Nanobody variants against p53 and DNA damage-regulated protein 1

The target was p53 and DNA damage-regulated protein 1 from Mucoromycota.

Target sequence: MDILPVLEERERIADEILTDKLAIVDYDRKRNSNREALNKLKKELKNESKVWINLGDMFIRMEKDKVQTLVNKDQQHLDSEISKLHENMKEKSTRLEQIEKGNIERMGGFNLKPIEAKDIYNITRMK

Starting nanobody, numbered sequentially along the chain: QVQLQESGGGLVQPGSSLRLSCAASGFFFAYADMHWVRQAPGKGPEWVSIISGRGGHTNYATSVKGRFSISRDNPSKTLYLQMNSLRPEDSAVYYCARDLGFQVVEPGEPEGLEYRGQGTQVTVSS

Backbone model:
Amino acid sequence: MDILPVLEERERIADEILTDKLAIVDYDRKRNSNREALNKLKKELKNESKVWINLGDMFIRMEKDKVQTLVNKDQQHLDSEISKLHENMKEKSTRLEQIEKGNIERMGGFNLKPIEAKDIYNITRMK
Amino acid sequence: QVQLQESGGGLVQPGSSLRLSCAASGFFFAYADMHWVRQAPGKGPEWVSIISGRGGHTNYATSVKGRFSISRDNPSKTLYLQMNSLRPEDSAVYYCARDLGFQVVEPGEPEGLEYRGQGTQVTVSS
């Protein structure tokens, strides 16, 4: 087997894991921003019917109950997306372990002990 | 650099349909929730719709619900707004915006847009 395609597949998977980690960090930051918004709507702005929202690009005035609905739905969405990314990273880490196990067998080793995630981490600098 | 370019607006009759496009670059489009916002002359910006980065979650302003449909094509980094049954009150400049997280601010003056495009003009008149 040509080793170059195996090395390229390993690097591709490692890059995908890094991208998933960066997405999780961004989604967690948005969850924290949303939590702060919900707290303000419940406490500091509890008597307001309309509020100002910063969406990053634009300030918009919206009805408070609509904002609460949007932010609560966004929180459920972000929780679901973070869970999916964690599952994807777990599957990709397992795929890297399988690739490394195949390399050991091809190189003449008959030791069938599974490669642990920590061993993959030392090779790819990922967990 | 984040860039957003809206297109597809025009002058149409009431009851017509239009499809707006927003070409995006400079960020991870597929992971970014996106909004449509519109601004009519002499009025403040009005939120229209949101779509999640993977397209599974959408929501709409009451004024457009049932008439407008937001969608995206992540491979082409393009956001869409299908506008049906257009009314004169839908006349506005339409902007797409990247969602950076909801922030509720105290009553006060709005700050200027960050990373917005030029928008696309929609005019509905007989």

All structures and binding outcomes here came from prediction, and none was measured.

Predicted affinity for the target after P110V: about unchanged. In the binder's CDR3, valine lay against target Trp52 and Phe59 just as proline had, suggesting that either small nonpolar residue suited this aromatic patch. The starting design remained the reference.

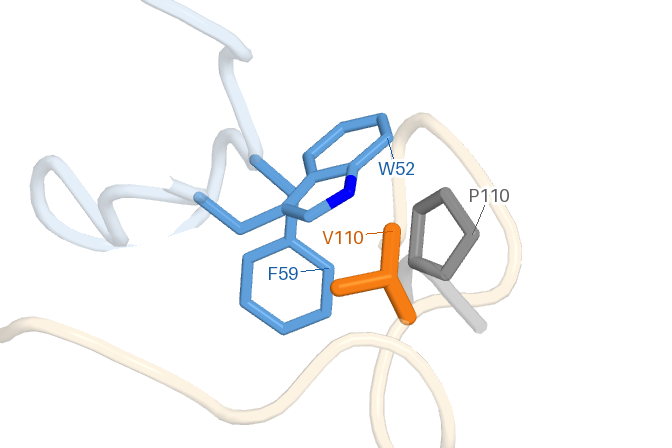
P110V, with the old side chain in gray, the new one in orange, and target Trp52 and Phe59 in blue. Dashes in these pictures mark polar contacts in a single prediction; the discussion ignores those that don't recur across predictions.

When introduced into this binder, Y31F+H35Q+E106I severely impaired predicted binding. In the reference, CDR1 Tyr31 rested on target Thr19, Ala23 and Tyr27, CDR1 His35 on target Leu55, and CDR3 Glu106 sat near the like-charged target Glu44. The mutant could not be placed reliably on the target, so contacts could not show which edit was responsible. It was dropped.

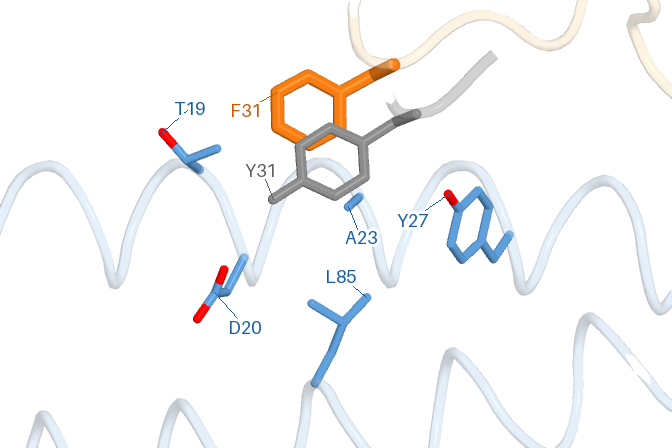
Y31F with target Thr19, Asp20, Ala23, Tyr27 and Leu85.

Re: G56N+H57F+L100Y, the mutant was predicted to bind more tightly and became the reference. In CDR2, Asn56 hydrogen-bonded to target Glu81, where glycine had made no lasting contact. Phe57 gave up histidine's hydrogen bond to target His77 but lay against both His77 and Lys73. In CDR3, Tyr100 kept leucine's contacts with target Arg29 and Gly56. A closer fit of CDR2 along the target helix was a plausible cause, though no edit was tested alone.

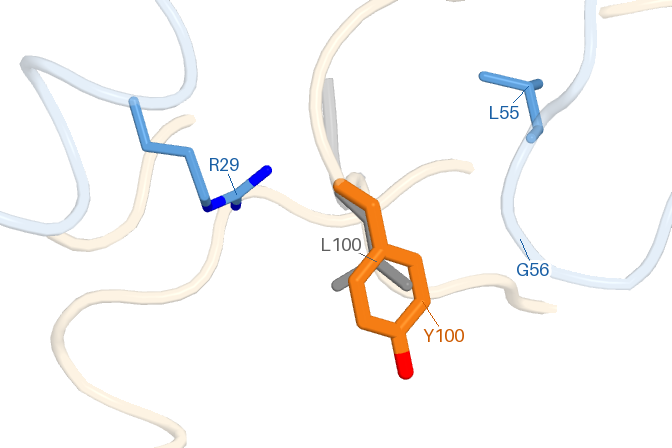
L100Y with target Arg29, Leu55 and Gly56.

Binding-wise, the Y31I+A32F+N56G mutant was predicted to be impaired. In CDR1, Ile31 met target Leu22 and Ala23 where tyrosine had met Thr19 and Ala23, and Phe32, at a previously unengaged position, only grazed target Asp26. Returning binder position 56 to glycine removed the hydrogen bond to target Glu81. The added nonpolar bulk apparently made up for little of what was lost, and the edits were discarded.

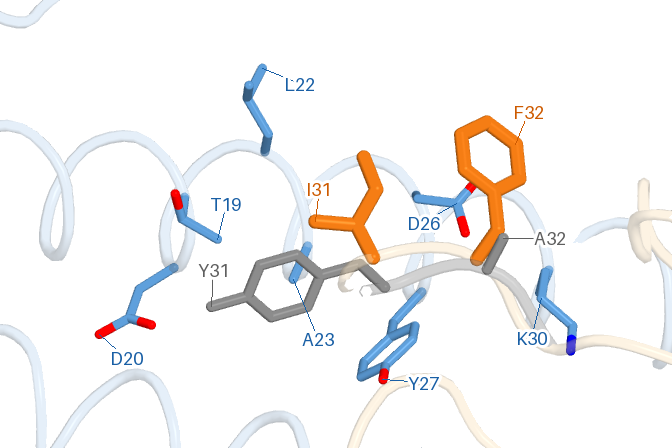
Y31I+A32F with target Thr19, Leu22, Ala23, Asp26 and Tyr27.

Against the target, the F28Y+E106L+L113E mutant was predicted to perform better than the reference, and replaced it. CDR1 Tyr28 reached target Leu22, whereas phenylalanine had lacked a steady partner. CDR3 Leu106 settled against target Lys40, Glu44 and Leu45, which glutamate had only brushed, while Glu113 lost leucine's contact with target Phe59. Binder Asp99 also gained a salt bridge and a backbone hydrogen bond to target Lys30. The added packing may have helped, but the credit could not be divided.

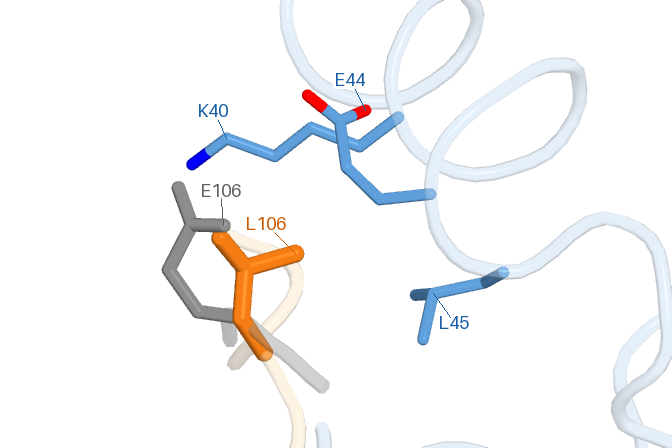
E106L with target Lys40, Glu44 and Leu45.

Computed affinity after N56G+F102I+G112E: reduced. Binder Gly56 again lacked the hydrogen bond to target Glu81. In CDR3, Ile102 kept phenylalanine's contacts with target Ser33, Leu70 and Val71 and added Ile53, but lost Asp74 and the backbone hydrogen bond to Asn34. Binder Glu112 leaned on target Trp52, where glycine had skimmed Phe59. The new contacts seemingly did not offset the losses, and the reference stood.

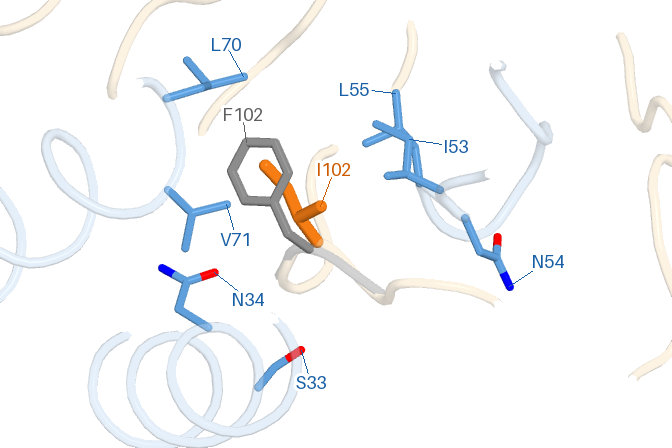
F102I with target Ser33, Asn34, Ile53, Leu70 and Val71.

When introduced together, R54T+L106E+P110V weakened modelled binding. CDR2 Arg54 had lain along target Glu81 and Lys84 and formed a salt bridge with Glu81; the shorter, neutral threonine offered only a hydrogen bond to it. Binder Glu106 lost leucine's packing, while Val110 sat more firmly on target Phe59. The lost salt bridge was one possible cause among these changes. None of the edits was kept.

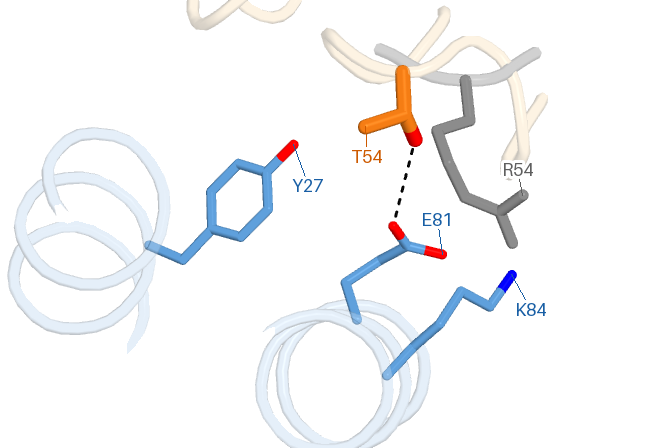
R54T with target Tyr27, Glu81 and Lys84.

Re: Y31L+D99I+F102E, the mutant was predicted to bind far more loosely and was dropped. It removed the binder's Tyr31 ring from the target helix around Ala23, the Asp99 charge from beside target Lys30, and the Phe102 ring from target Leu70, Val71 and Asp74. Glutamate would be expected to fit poorly among nonpolar side chains and next to an aspartate, but no dependable model of the complex emerged to check this.

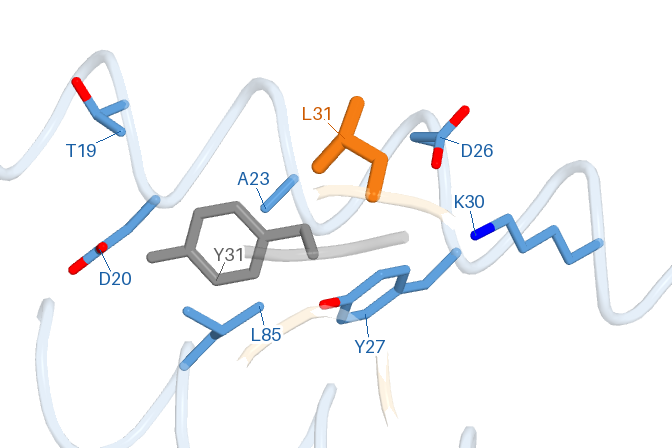
Y31L with target Thr19, Asp20, Ala23, Tyr27 and Leu85.

In predicted binding, the Y28T+F102Y+E113I mutant was impaired. Binder Thr28 no longer reached target Leu22, and Ile113 made only glancing contact with target Phe59. Tyr102 retained phenylalanine's contacts and added target Ile53 and Leu55, so contacts there did not explain the decline. Loosening of CDR1 might have, since binder Tyr31 also lost its hydrogen bond to target Asp20 and its packing against Tyr27 and Leu85. The reference was retained.

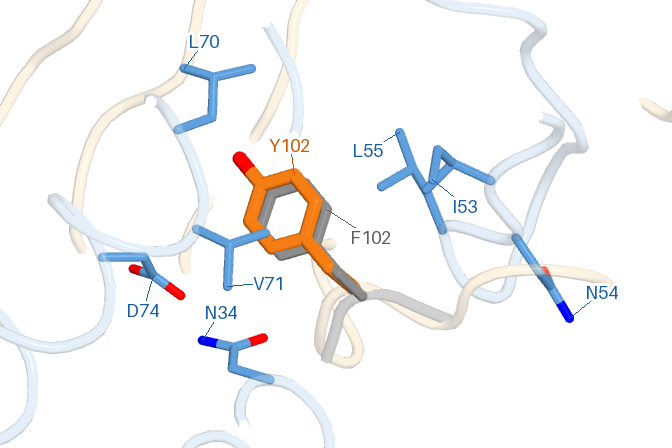
F102Y with target Asn34, Ile53, Leu55, Leu70, Val71 and Asp74.

Against the target, the Y31W+N56I+D99W mutant performed far worse than the reference in prediction. Of tyrosine's target partners, binder Trp31 kept only Ala23. The Ile56 side chain could not hydrogen-bond to target Glu81, and Trp99 exchanged the bonds to target Lys30 for contact with Leu55. Replacing several polar interactions with bulky nonpolar groups at once was probably more than the site could accommodate. The mutant was set aside.

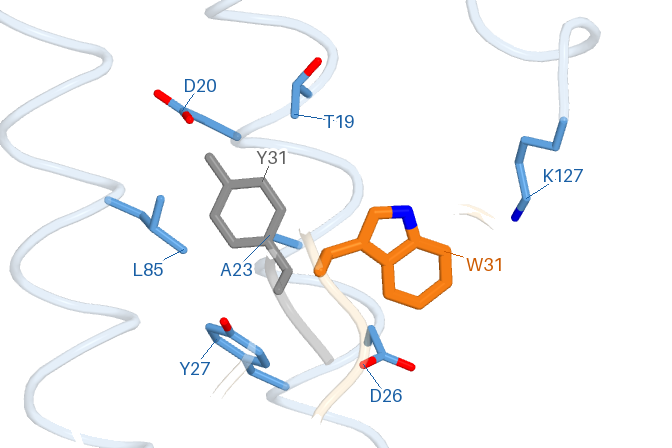
Y31W with target Thr19, Asp20, Ala23, Asp26, Tyr27 and Leu85.

Predicted affinity after H35I+Q103W+V104W: greatly reduced. In the reference, binder His35 touched target Leu55, CDR3 Gln103 hydrogen-bonded to Asn54 on a target strand, and Val104 nestled among target Ala37, Leu41 and Ile53. Adjacent tryptophans may have been too large for this close pairing, though the mutant gave no trustworthy bound structure to inspect. It was not carried forward.

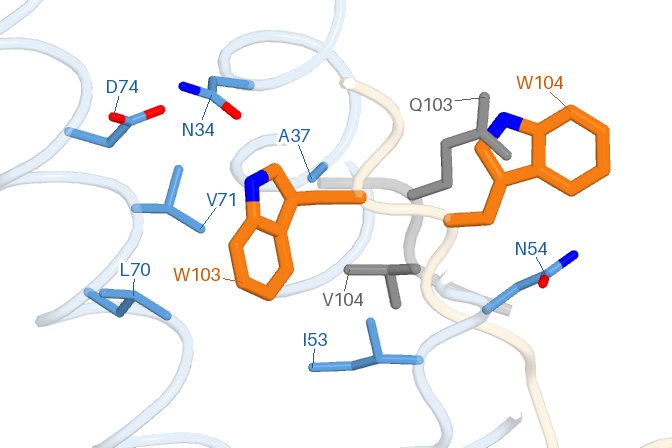
Q103W+V104W with target Asn34, Ala37, Ile53, Asn54, Leu70 and Val71.

When introduced into the current reference, P110V again had essentially no effect on predicted binding. Valine made fuller contact with target Phe59 than proline had, while binder Leu106 slipped off target Lys40. These small shifts may have cancelled, and Pro110 stayed.

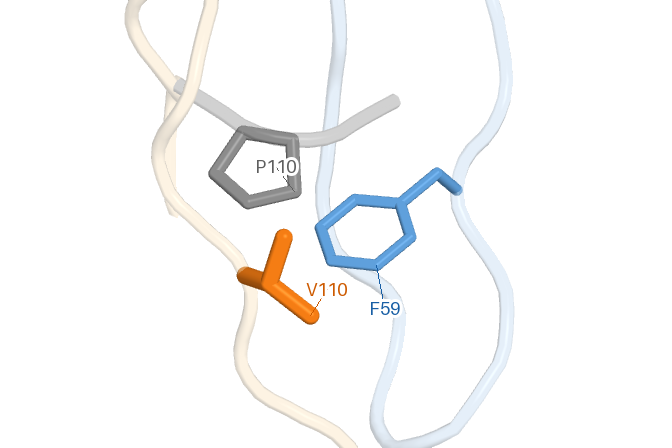
P110V beside target Phe59, with the old binder laid onto the new pose.

Re: Y31N, the mutant was predicted to bind more loosely and was not kept. Binder Tyr31 had spanned target Thr19, Ala23, Tyr27 and Leu85, with hydrogen bonds to Asp20 and Tyr27, whereas asparagine reached only Ala23. Binder Asp99 also lost its backbone hydrogen bond to target Lys30. This single edit indicated that tyrosine contributed in this reference, probably through the reach of its ring and hydroxyl.

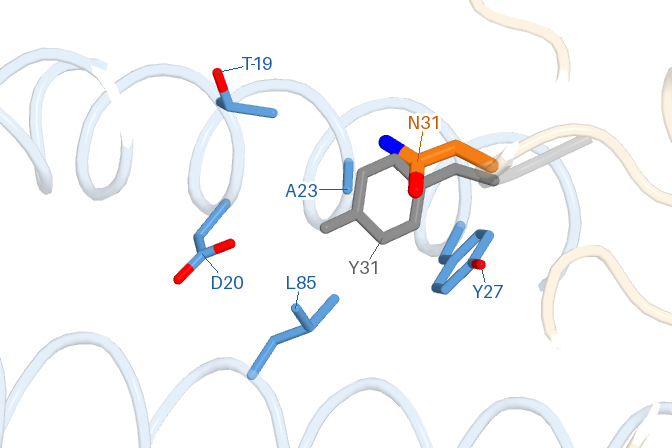
Y31N with target Thr19, Asp20, Ala23, Tyr27 and Leu85.

Binding-wise, the D99S mutant was predicted to be improved, and it became the reference. In CDR3, aspartate had paired with target Lys30 but also sat near the like-charged target Asp74. Serine gave up that salt bridge and rested on target Leu55. Binder Tyr31 shifted from target Thr19, Asp20 and Ala23 to Asp26 and Lys30, and binder Asn56 gained a hydrogen bond to target His77. Relieving repulsion without adding bulk may explain the gain: the larger isoleucine and tryptophan had also removed the charge, but in combined mutants that fared far worse.

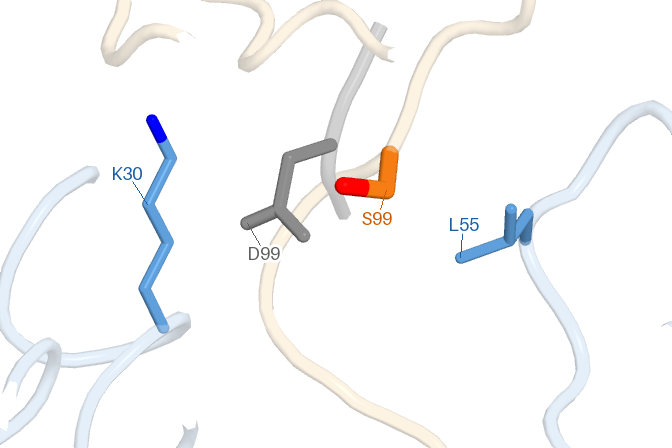
D99S with target Lys30 and Leu55.

Against the target, the A30S+Y31G+L106E mutant was computed to perform on par with the reference. CDR1 position 30 had no stable contact either way. Gly31 lost tyrosine's packing against target Asp26 but kept the backbone hydrogen bond to Lys30, suggesting that the ring mattered less once Ser99 was present. Binder Glu106 gave up leucine's packing and sat near target Glu44; the contacts did not explain why no net penalty followed. The edits were not adopted.

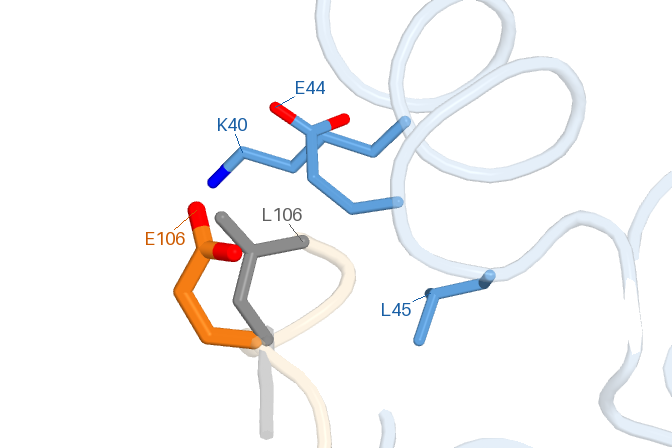
L106E with target Lys40, Glu44 and Leu45.

The best design overall carried F28Y+G56N+H57F+D99S+L100Y+E106L+L113E. It was predicted to bind far better than the starting nanobody, with a confidently modelled interface.

Final sequence: QVQLQESGGGLVQPGSSLRLSCAASGFYFAYADMHWVRQAPGKGPEWVSIISGRGNFTNYATSVKGRFSISRDNPSKTLYLQMNSLRPEDSAVYYCARSYGFQVVLPGEPEGEEYRGQGTQVTVSS

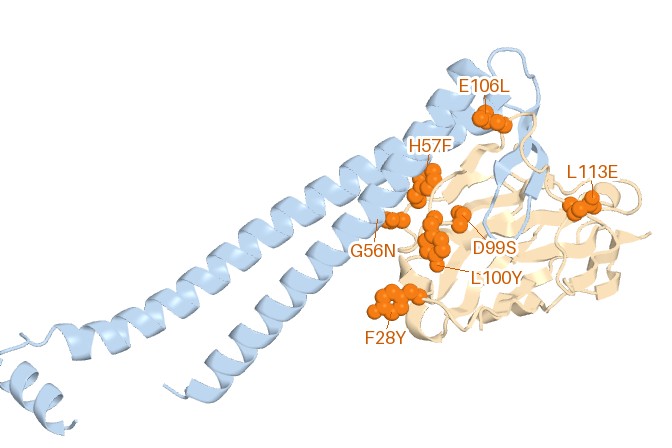
The whole final complex, with the target in pale blue, the binder in pale orange, and side chains that differ from the start as orange spheres.

The predictions favored a binder whose CDR3 paired with the target strand, through backbone hydrogen bonds from Gln103 to target Asn54 and from Val105 to target Trp52. Alongside, aromatic Phe102 covered target Leu70 and Val71, and compact Val104 fitted among target Ala37, Leu41 and Ile53. The framework's Val37, Trp47 and Tyr95, never edited, supplied nonpolar contact around target Met58, Ile60 and Met62.

The clearest preference, isolated by a single edit, was for small, neutral serine over aspartate at binder position 99. Combined edits supported a CDR2 with positive Arg54 and hydrogen-bonding Asn56 facing target Glu81, and aromatic Phe57 along target Lys73 and His77. Binder Tyr28 and Leu106 arrived in a favored mutant, although the leucine was dispensable in one combination. Tyr31 helped while it spanned the target helix, and position 110 accepted proline or valine.

The predictions disfavored mutants that removed the CDR2 bonds to target Glu81, put bulky nonpolar residues at binder position 99, crowded positions 103 and 104 with tryptophan, or placed an acid at 102, although each of these was seen only alongside other edits.